User: The target is the enamine deaminase RidA (YjgF/YER057c/UK114 family) from Alphaproteobacteria: MSPRQSHSTDRSWEVACGYSRAVRVGPYAETALCSPCAPDGTVLHPGDVYRQTLVCLDIIRESLEAVGMTMADVVKTRIYVVDPQHWKDSGRAHGEVFADIRPALGWVYMSSFFAPGITVEVEATAYRAG

The starting antibody Fv, VH and VL, is: VH: EVQLVESGGGLVQPGGSLRLSCAASGFTFSSSAMHWVRQAPGKGLEWVAVVRTELETTNYADSVKGRFTISADTSKNTAYLQMNSLRAEDTAVYYCSRGHEFLPFYLQYWGQGTLVTVSS VL: DIQMTQSPSSLSASVGDRVTITCRASQDIDYFLAWYQQKPGKAPKLLIYSADILESGVPSRFSGSRSGTDFTLTISSLQPEDFATYYCQQRDNYTGLFTFGQGTKVEIK

In silico complex, binder last:
Amino acid sequence: MSPRQSHSTDRSWEVACGYSRAVRVGPYAETALCSPCAPDGTVLHPGDVYRQTLVCLDIIRESLEAVGMTMADVVKTRIYVVDPQHWKDSGRAHGEVFADIRPALGWVYMSSFFAPGITVEVEATAYRAG
Amino acid sequence: EVQLVESGGGLVQPGGSLRLSCAASGFTFSSSAMHWVRQAPGKGLEWVAVVRTELETTNYADSVKGRFTISADTSKNTAYLQMNSLRAEDTAVYYCSRGHEFLPFYLQYWGQGTLVTVSS
Amino acid sequence: DIQMTQSPSSLSASVGDRVTITCRASQDIDYFLAWYQQKPGKAPKLLIYSADILESGVPSRFSGSRSGTDFTLTISSLQPEDFATYYCQQRDNYTGLFTFGQGTKVEIK
Repeated sequence: MSPRQSHSTDRSWEVACGYSRAVRVGPYAETALCSPCAPDGTVLHPGDVYRQTLVCLDIIRESLEAVGMTMADVVKTRIYVVDPQHWKDSGRAHGEVFADIRPALGWVYMSSFFAPGITVEVEATAYRAG
Repeated sequence: EVQLVESGGGLVQPGGSLRLSCAASGFTFSSSAMHWVRQAPGKGLEWVAVVRTELETTNYADSVKGRFTISADTSKNTAYLQMNSLRAEDTAVYYCSRGHEFLPFYLQYWGQGTLVTVSS
Repeated sequence: DIQMTQSPSSLSASVGDRVTITCRASQDIDYFLAWYQQKPGKAPKLLIYSADILESGVPSRFSGSRSGTDFTLTISSLQPEDFATYYCQQRDNYTGLFTFGQGTKVEIK
């Protein structure tokens, strides 16, 4: 049985809604869907798709490191947007971060985010062979 | 704060070898891209090599490929450049640089440089 | 190989002038371009990344822009500390190779 590791941050909704920021089971890990928000819930860089994508990816990076993985282990990313034009700047940020890793990527177009000023959310799946 | 300190420069004859070191502090070395960039006297910047420290993947400028080897020792927080078969045109100040944390395209932090002179 | 052609190679300007430096890529490089400042005897300093994003701590008089394969660094009102050499830099996504422009020296008039 592969050991199970969980990572939680100081974001209050993780406890309230009963979820972890990242979960690792053996070589496999998943992150929660990450919003471009500070731990106190403040929306960072409101309306700025590029910087918000970097915030999401930085939360993903920190969460994977907390369970002993790195961005190099990412095999799939999903980028969630409402406005179809936001694929451009979210893809720009993603491309700069993952230029040498090149995970599978999907954009998901959805109806709304939970707070004004959010333009993007990102989640990742990681796998480390070995 | 981030600090990068190069060492190992000096005078060497054509065909000779040198090994440069870049001692790093103030950041998570294992997740960093480490670069060497050189500048010949009175000339512009020329990128030389990169290593992705955790994965030890590397890339080189065509002008040095096959002669130079970049490496990293994460236990010592140190990047290296092994320079073999040196030529007069390799004379330059060699800078160590750390890529912008998780943005590998951009060179955020730079050392002071170490001079390599290749002359008979 | 992707070549970066910077223009002009040098210029003379006075404090308060608006200065524009251009960099042309030989192929499409999307937004993946940085600008660096280098003062004599010093290491380069990152000013702008991703073509138009200002690095933390860099004064707002610096700005970057992109039009196709042409990239522009603008200093809106030149200050005494801005006399330096400026370099653009890109990374080729297909080869992983990094390339600098040849540099633009900004001198006091």

Where does it sit?

Advisor: Numbered sequentially along each chain, VH F102 and L103 in CDR-H3 cover a hydrophobic helical patch formed by target L54, L57 and V97. Around it, the antibody meets the target's charged R61, R92, E96 and D100. All structures here are computed, as are the binding outcomes drawn from them; nothing is measured.

User: Suppose the starting design, our baseline, acquires VH E101→D and VH Y106→T. Which way does binding move?

Advisor: Sharply downward, the prediction says. VH E101 forms a salt bridge with target R61, while VH Y106 lies against target E96 and hydrogen-bonds to it. Both replacements are shorter and may not reach, but the variant has no reliable pose to confirm that.

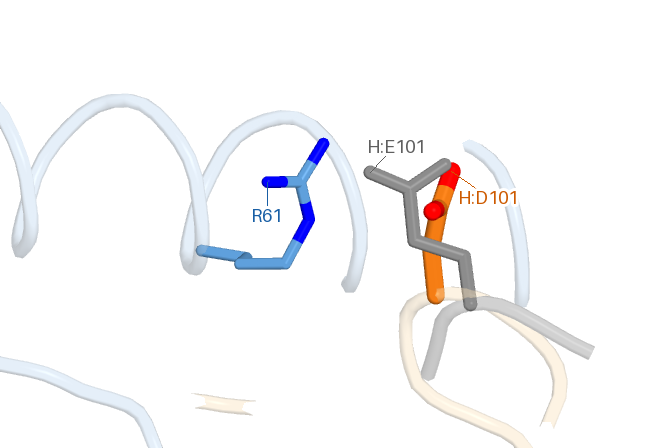
VH E101→D beside target R61, with the old side chain gray, the new one orange and target residues blue. Here and below, any dashes link polar atoms that lie close in one sampled model; some don't hold up in repeat predictions, and the text doesn't count them.

User: True or false: VH F105→A with VL S50→G makes a weaker binder.

Advisor: True, it is predicted to be far weaker. VH F105 rests on target E96 and A99, and VL S50 touches target Y50 and hydrogen-bonds to R92 and E96. The variant cannot be placed confidently. Losing the ring, the hydroxyl or both could be responsible.

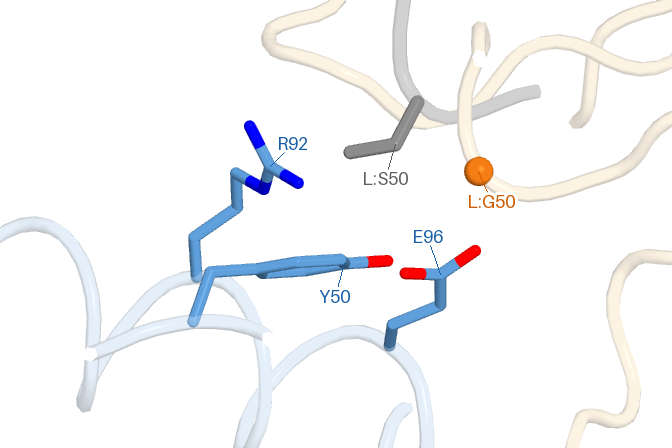
VL S50→G with target Y50, R92 and E96.

User: I'm thinking about VH R52→K plus VL D52→Y. Worth it?

Advisor: Probably not; binding is predicted to fall steeply. The original residues make salt bridges, VH R52 to target D100 and VL D52 to target R92. Lysine keeps the charge but lacks arginine's forked tip, and tyrosine is bulky and neutral. Either might spoil a pairing, though no dependable pose emerges.

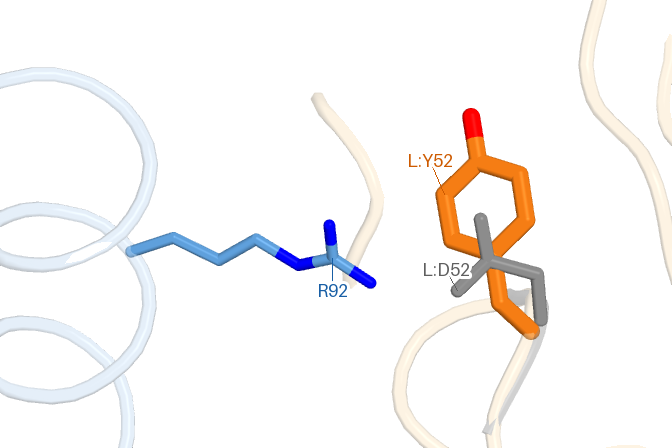
VL D52→Y near target R92, with the variant laid onto the baseline pose.

User: Could VL Y31→R and VL S50→Y cost the antibody some grip?

Advisor: Yes, the modelled grip loosens greatly, and the placement becomes uncertain. VL Y31 leans on target R92, so arginine there would bring like charges together. Tyrosine may also crowd the spot where the small VL S50 bonds to target R92 and E96.

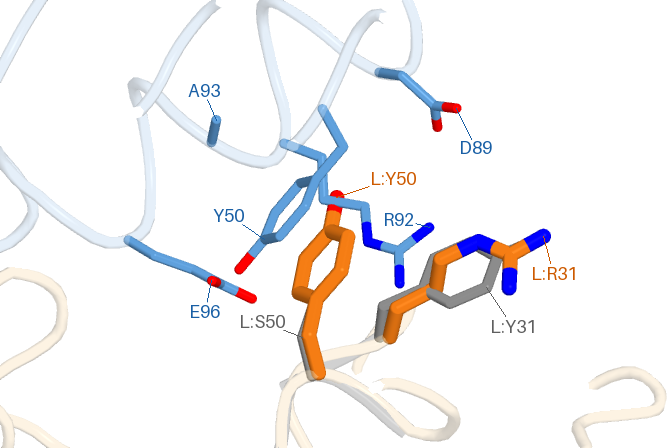
VL S50→Y and Y31→R overlaid on the baseline pose, with target Y50, D89, R92, A93 and E96.

User: Does VH Y106→V with VL R91→L cost us anything?

Advisor: Yes, much of the predicted binding is lost, along with any trustworthy pose. These nonpolar replacements cannot make VH Y106's hydrogen bond to target E96 or VL R91's salt bridge to target D100. That acidic stretch probably needs polar partners.

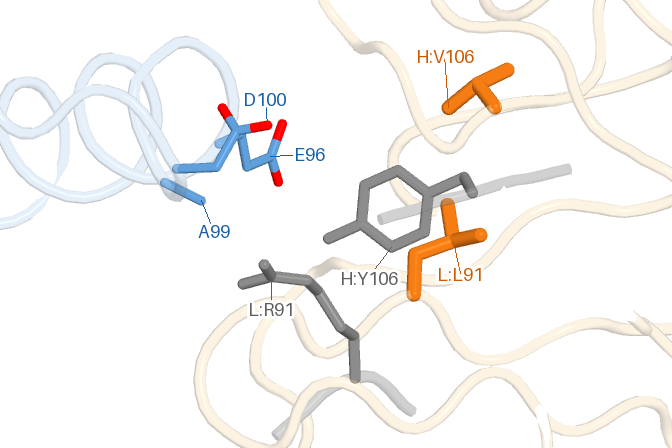
VH Y106→V and VL R91→L with target E96, A99 and D100.

User: Any binding penalty from VH E54→D and VL I53→V?

Advisor: None; it's a predicted bonus, and both join the baseline. VH E54 lies against target T70, whereas aspartate only grazes T70 and A72. At VL 53, valine keeps isoleucine's contact with target Y50 but drops R51. Elsewhere, VH S31 gains a hydrogen bond to target E65, so the shorter side chains may let the antibody settle differently. Neither mutation can be credited alone.

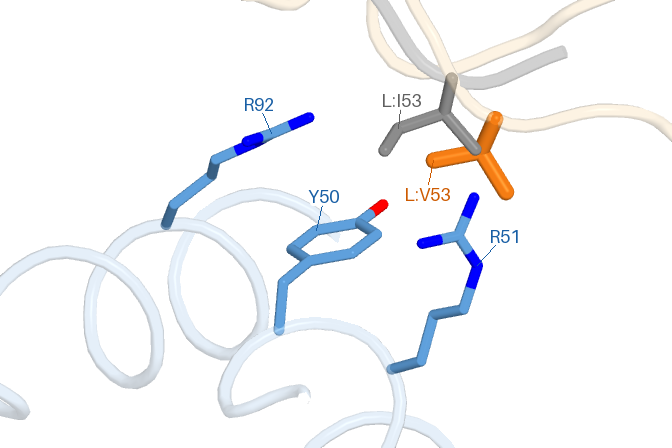
VL I53→V with target Y50, R51 and R92.

User: If this baseline takes on VH D54→F and VH L103→W, where does binding go?

Advisor: Far downward, most likely, with no credible pose predicted. VH L103 fits against target L54, E96 and V97, where tryptophan may be too large. The phenylalanine also adds bulk where VH D54 just brushes the target loop.

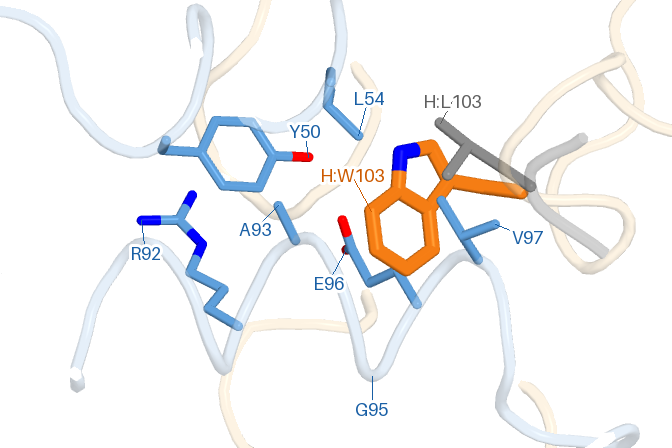
VH L103→W superimposed on the baseline pose, among target residues including L54, E96 and V97.

User: True or false: VH L55→M plus VH F105→M weakens binding.

Advisor: False; computed binding barely shifts, and the baseline stays. VH L55 touches target D100 here, and methionine adds I101, while VH R52 gains packing against D100. At VH 105, methionine keeps target E96 but loses A99. Flexible hydrophobic replacements seem tolerable, although opposing effects could be cancelling.

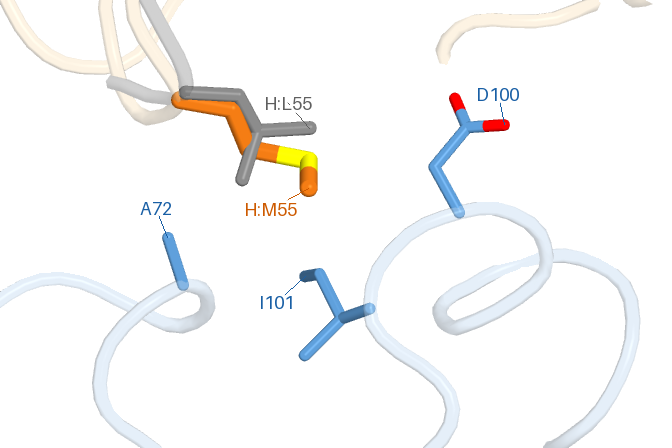
VH L55→M with target A72, D100 and I101.

User: Is VL V53→L worth making?

Advisor: Probably, yes. A gain is predicted, and it enters the baseline. Leucine trades valine's contact with target Y50 for R51, and VL D30 and F32 come to rest against target R92. Meanwhile, VH S31 loses its bond to target E65, VH L103 its contact with target L54, and VL S50 its backbone hydrogen bond to target R92. Packing along the two long arginine side chains plausibly outweighs those losses.

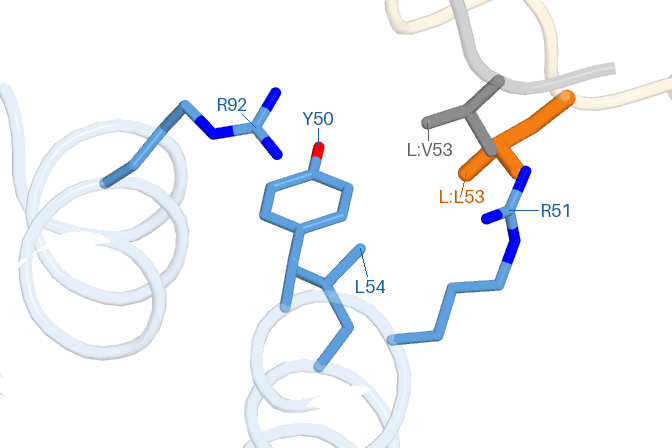
VL V53→L with target Y50, R51, L54 and R92.

User: Could VH L55→F loosen the grip?

Advisor: Yes, drastically, by the prediction. Leucine now spans target A72 and I101; phenylalanine keeps only I101, though VH R52 gains packing against target D100. A rigid ring may suit this loop surface poorly, but the contacts hardly explain so large a drop.

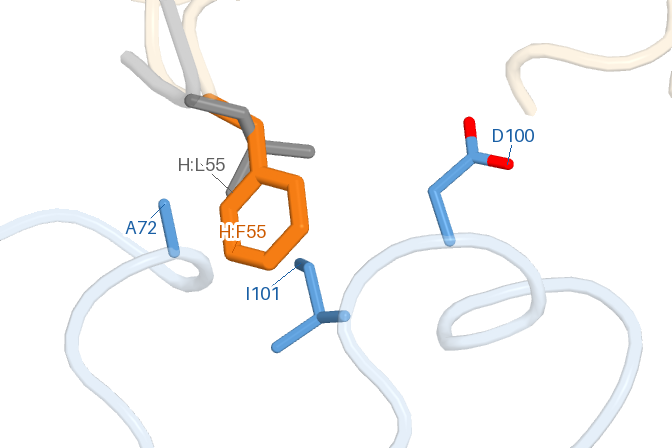
VH L55→F with target A72, D100 and I101.

User: Do VH F105→N and VL Y31→D cost any binding?

Advisor: Yes, a heavy loss is expected, and the pose is unresolved. The mutations remove the rings lying on target E96 and A99 and on target R92, respectively. Aspartate might in principle pair with R92, but any such attraction appears insufficient in this combination.

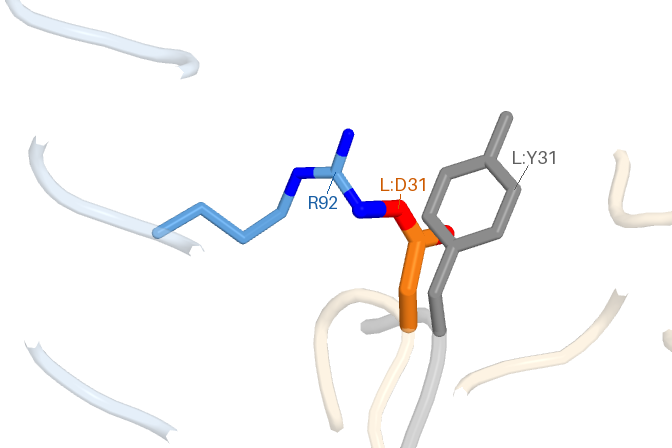
VL Y31→D beside target R92.

User: Any penalty from VH L55→I with VL Y31→I?

Advisor: Yes, a predicted penalty. Isoleucine at VH 55 only skims target A72 and D100, where leucine sits against A72 and I101. At VL 31, it keeps target R92 and adds Y50, but VL R66 ends up near the similarly charged R92. Looser packing or that repulsion could explain the decline.

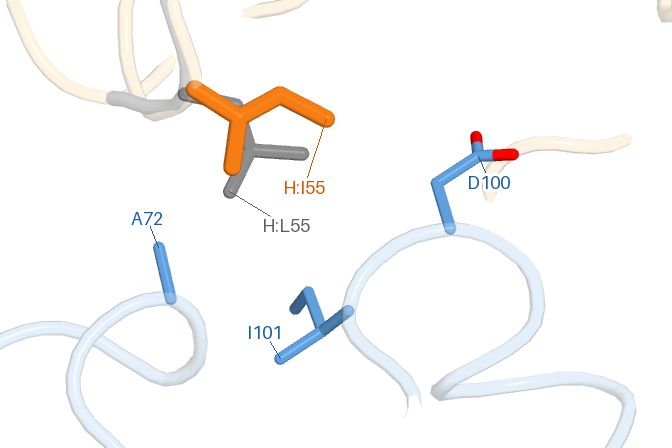
VH L55→I with target A72, D100 and I101.

User: Imagine a round with VH F102→V and VH F105→Q. Which direction?

Advisor: Steeply downward, in the model. VH F102 reaches target D58, R61 and V97, but valine reaches only D58. Glutamine at VH 105 scarcely meets target E96 and loses A99. VH P104 also leaves target V97, although VH L103 regains L54. Thinner hydrophobic coverage is a likely cause.

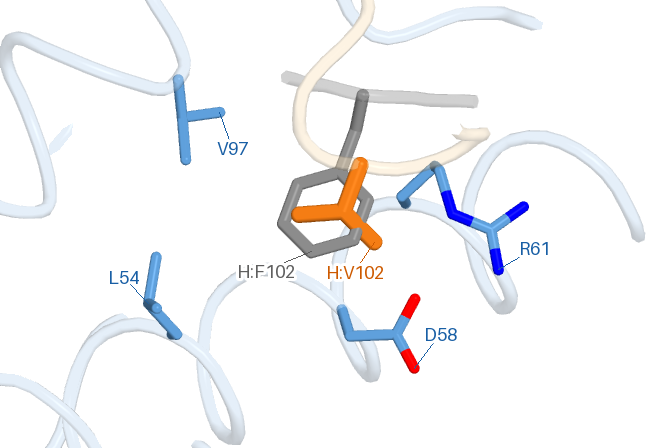
VH F102→V with target L54, D58, R61 and V97.

User: True or false: VH F102→L with VL Y31→N gives a weaker binder.

Advisor: False, it is predicted to be stronger, and both mutations are kept. Leucine retains target D58, R61 and V97 and adds L54 and L57. Asparagine still lies against target R92 and now hydrogen-bonds to it and to Y50. VH P104 loses its contact with target V97. A better hydrophobic fit and the new bonds may both help; this round does not separate them.

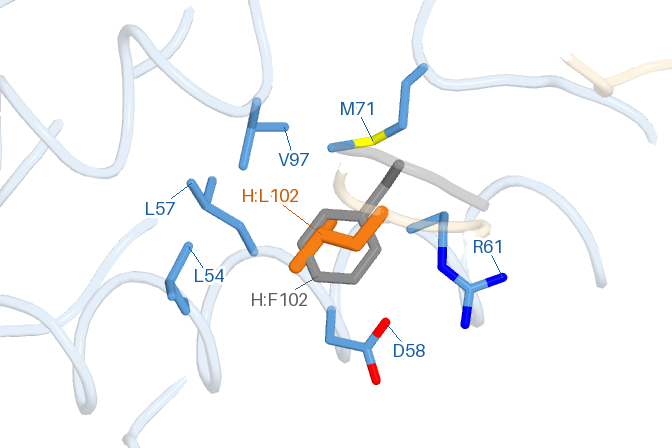
VH F102→L with target L54, L57, D58, R61, M71 and V97.

User: Which design comes out best overall?

Advisor: The one carrying VH E54→D, VH F102→L, VL Y31→N and VL I53→L. It has a confidently modelled interface and far better predicted binding than the start: VH: EVQLVESGGGLVQPGGSLRLSCAASGFTFSSSAMHWVRQAPGKGLEWVAVVRTDLETTNYADSVKGRFTISADTSKNTAYLQMNSLRAEDTAVYYCSRGHELLPFYLQYWGQGTLVTVSS VL: DIQMTQSPSSLSASVGDRVTITCRASQDIDNFLAWYQQKPGKAPKLLIYSADLLESGVPSRFSGSRSGTDFTLTISSLQPEDFATYYCQQRDNYTGLFTFGQGTKVEIK

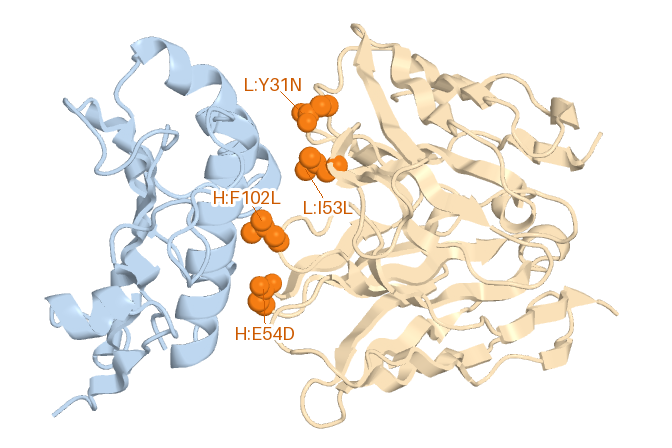
The whole final complex, target pale blue and antibody pale orange, with side chains that differ from the start as orange spheres.

User: So what does this target want from a binder?

Advisor: The predictions favor a hydrophobic center of moderate bulk, with leucines at VH 102 and 103 over target L54, L57 and V97. Toward the edges they favor leucine at VH 55 and VL 53, and a sizeable nonpolar residue at VH 105.

The target's charges are best met by complementary partners: VH E101 for R61, VH R52 and VL R91 for D100, and the hydroxyls of VH Y106 and VL S50 for E96. In the best design, short polar residues add hydrogen bonds, VL N31 to target Y50 and R92, and VH D54 to target T70.

The clearest thing to avoid is phenylalanine at VH 55. Paired mutations also caution, less specifically, against large rings at VH 54, VH 103 or VL 50, valine at VH 102, small or polar residues at VH 105, positive charge near target R92, and disturbing the polar partners of target R61, E96 and D100.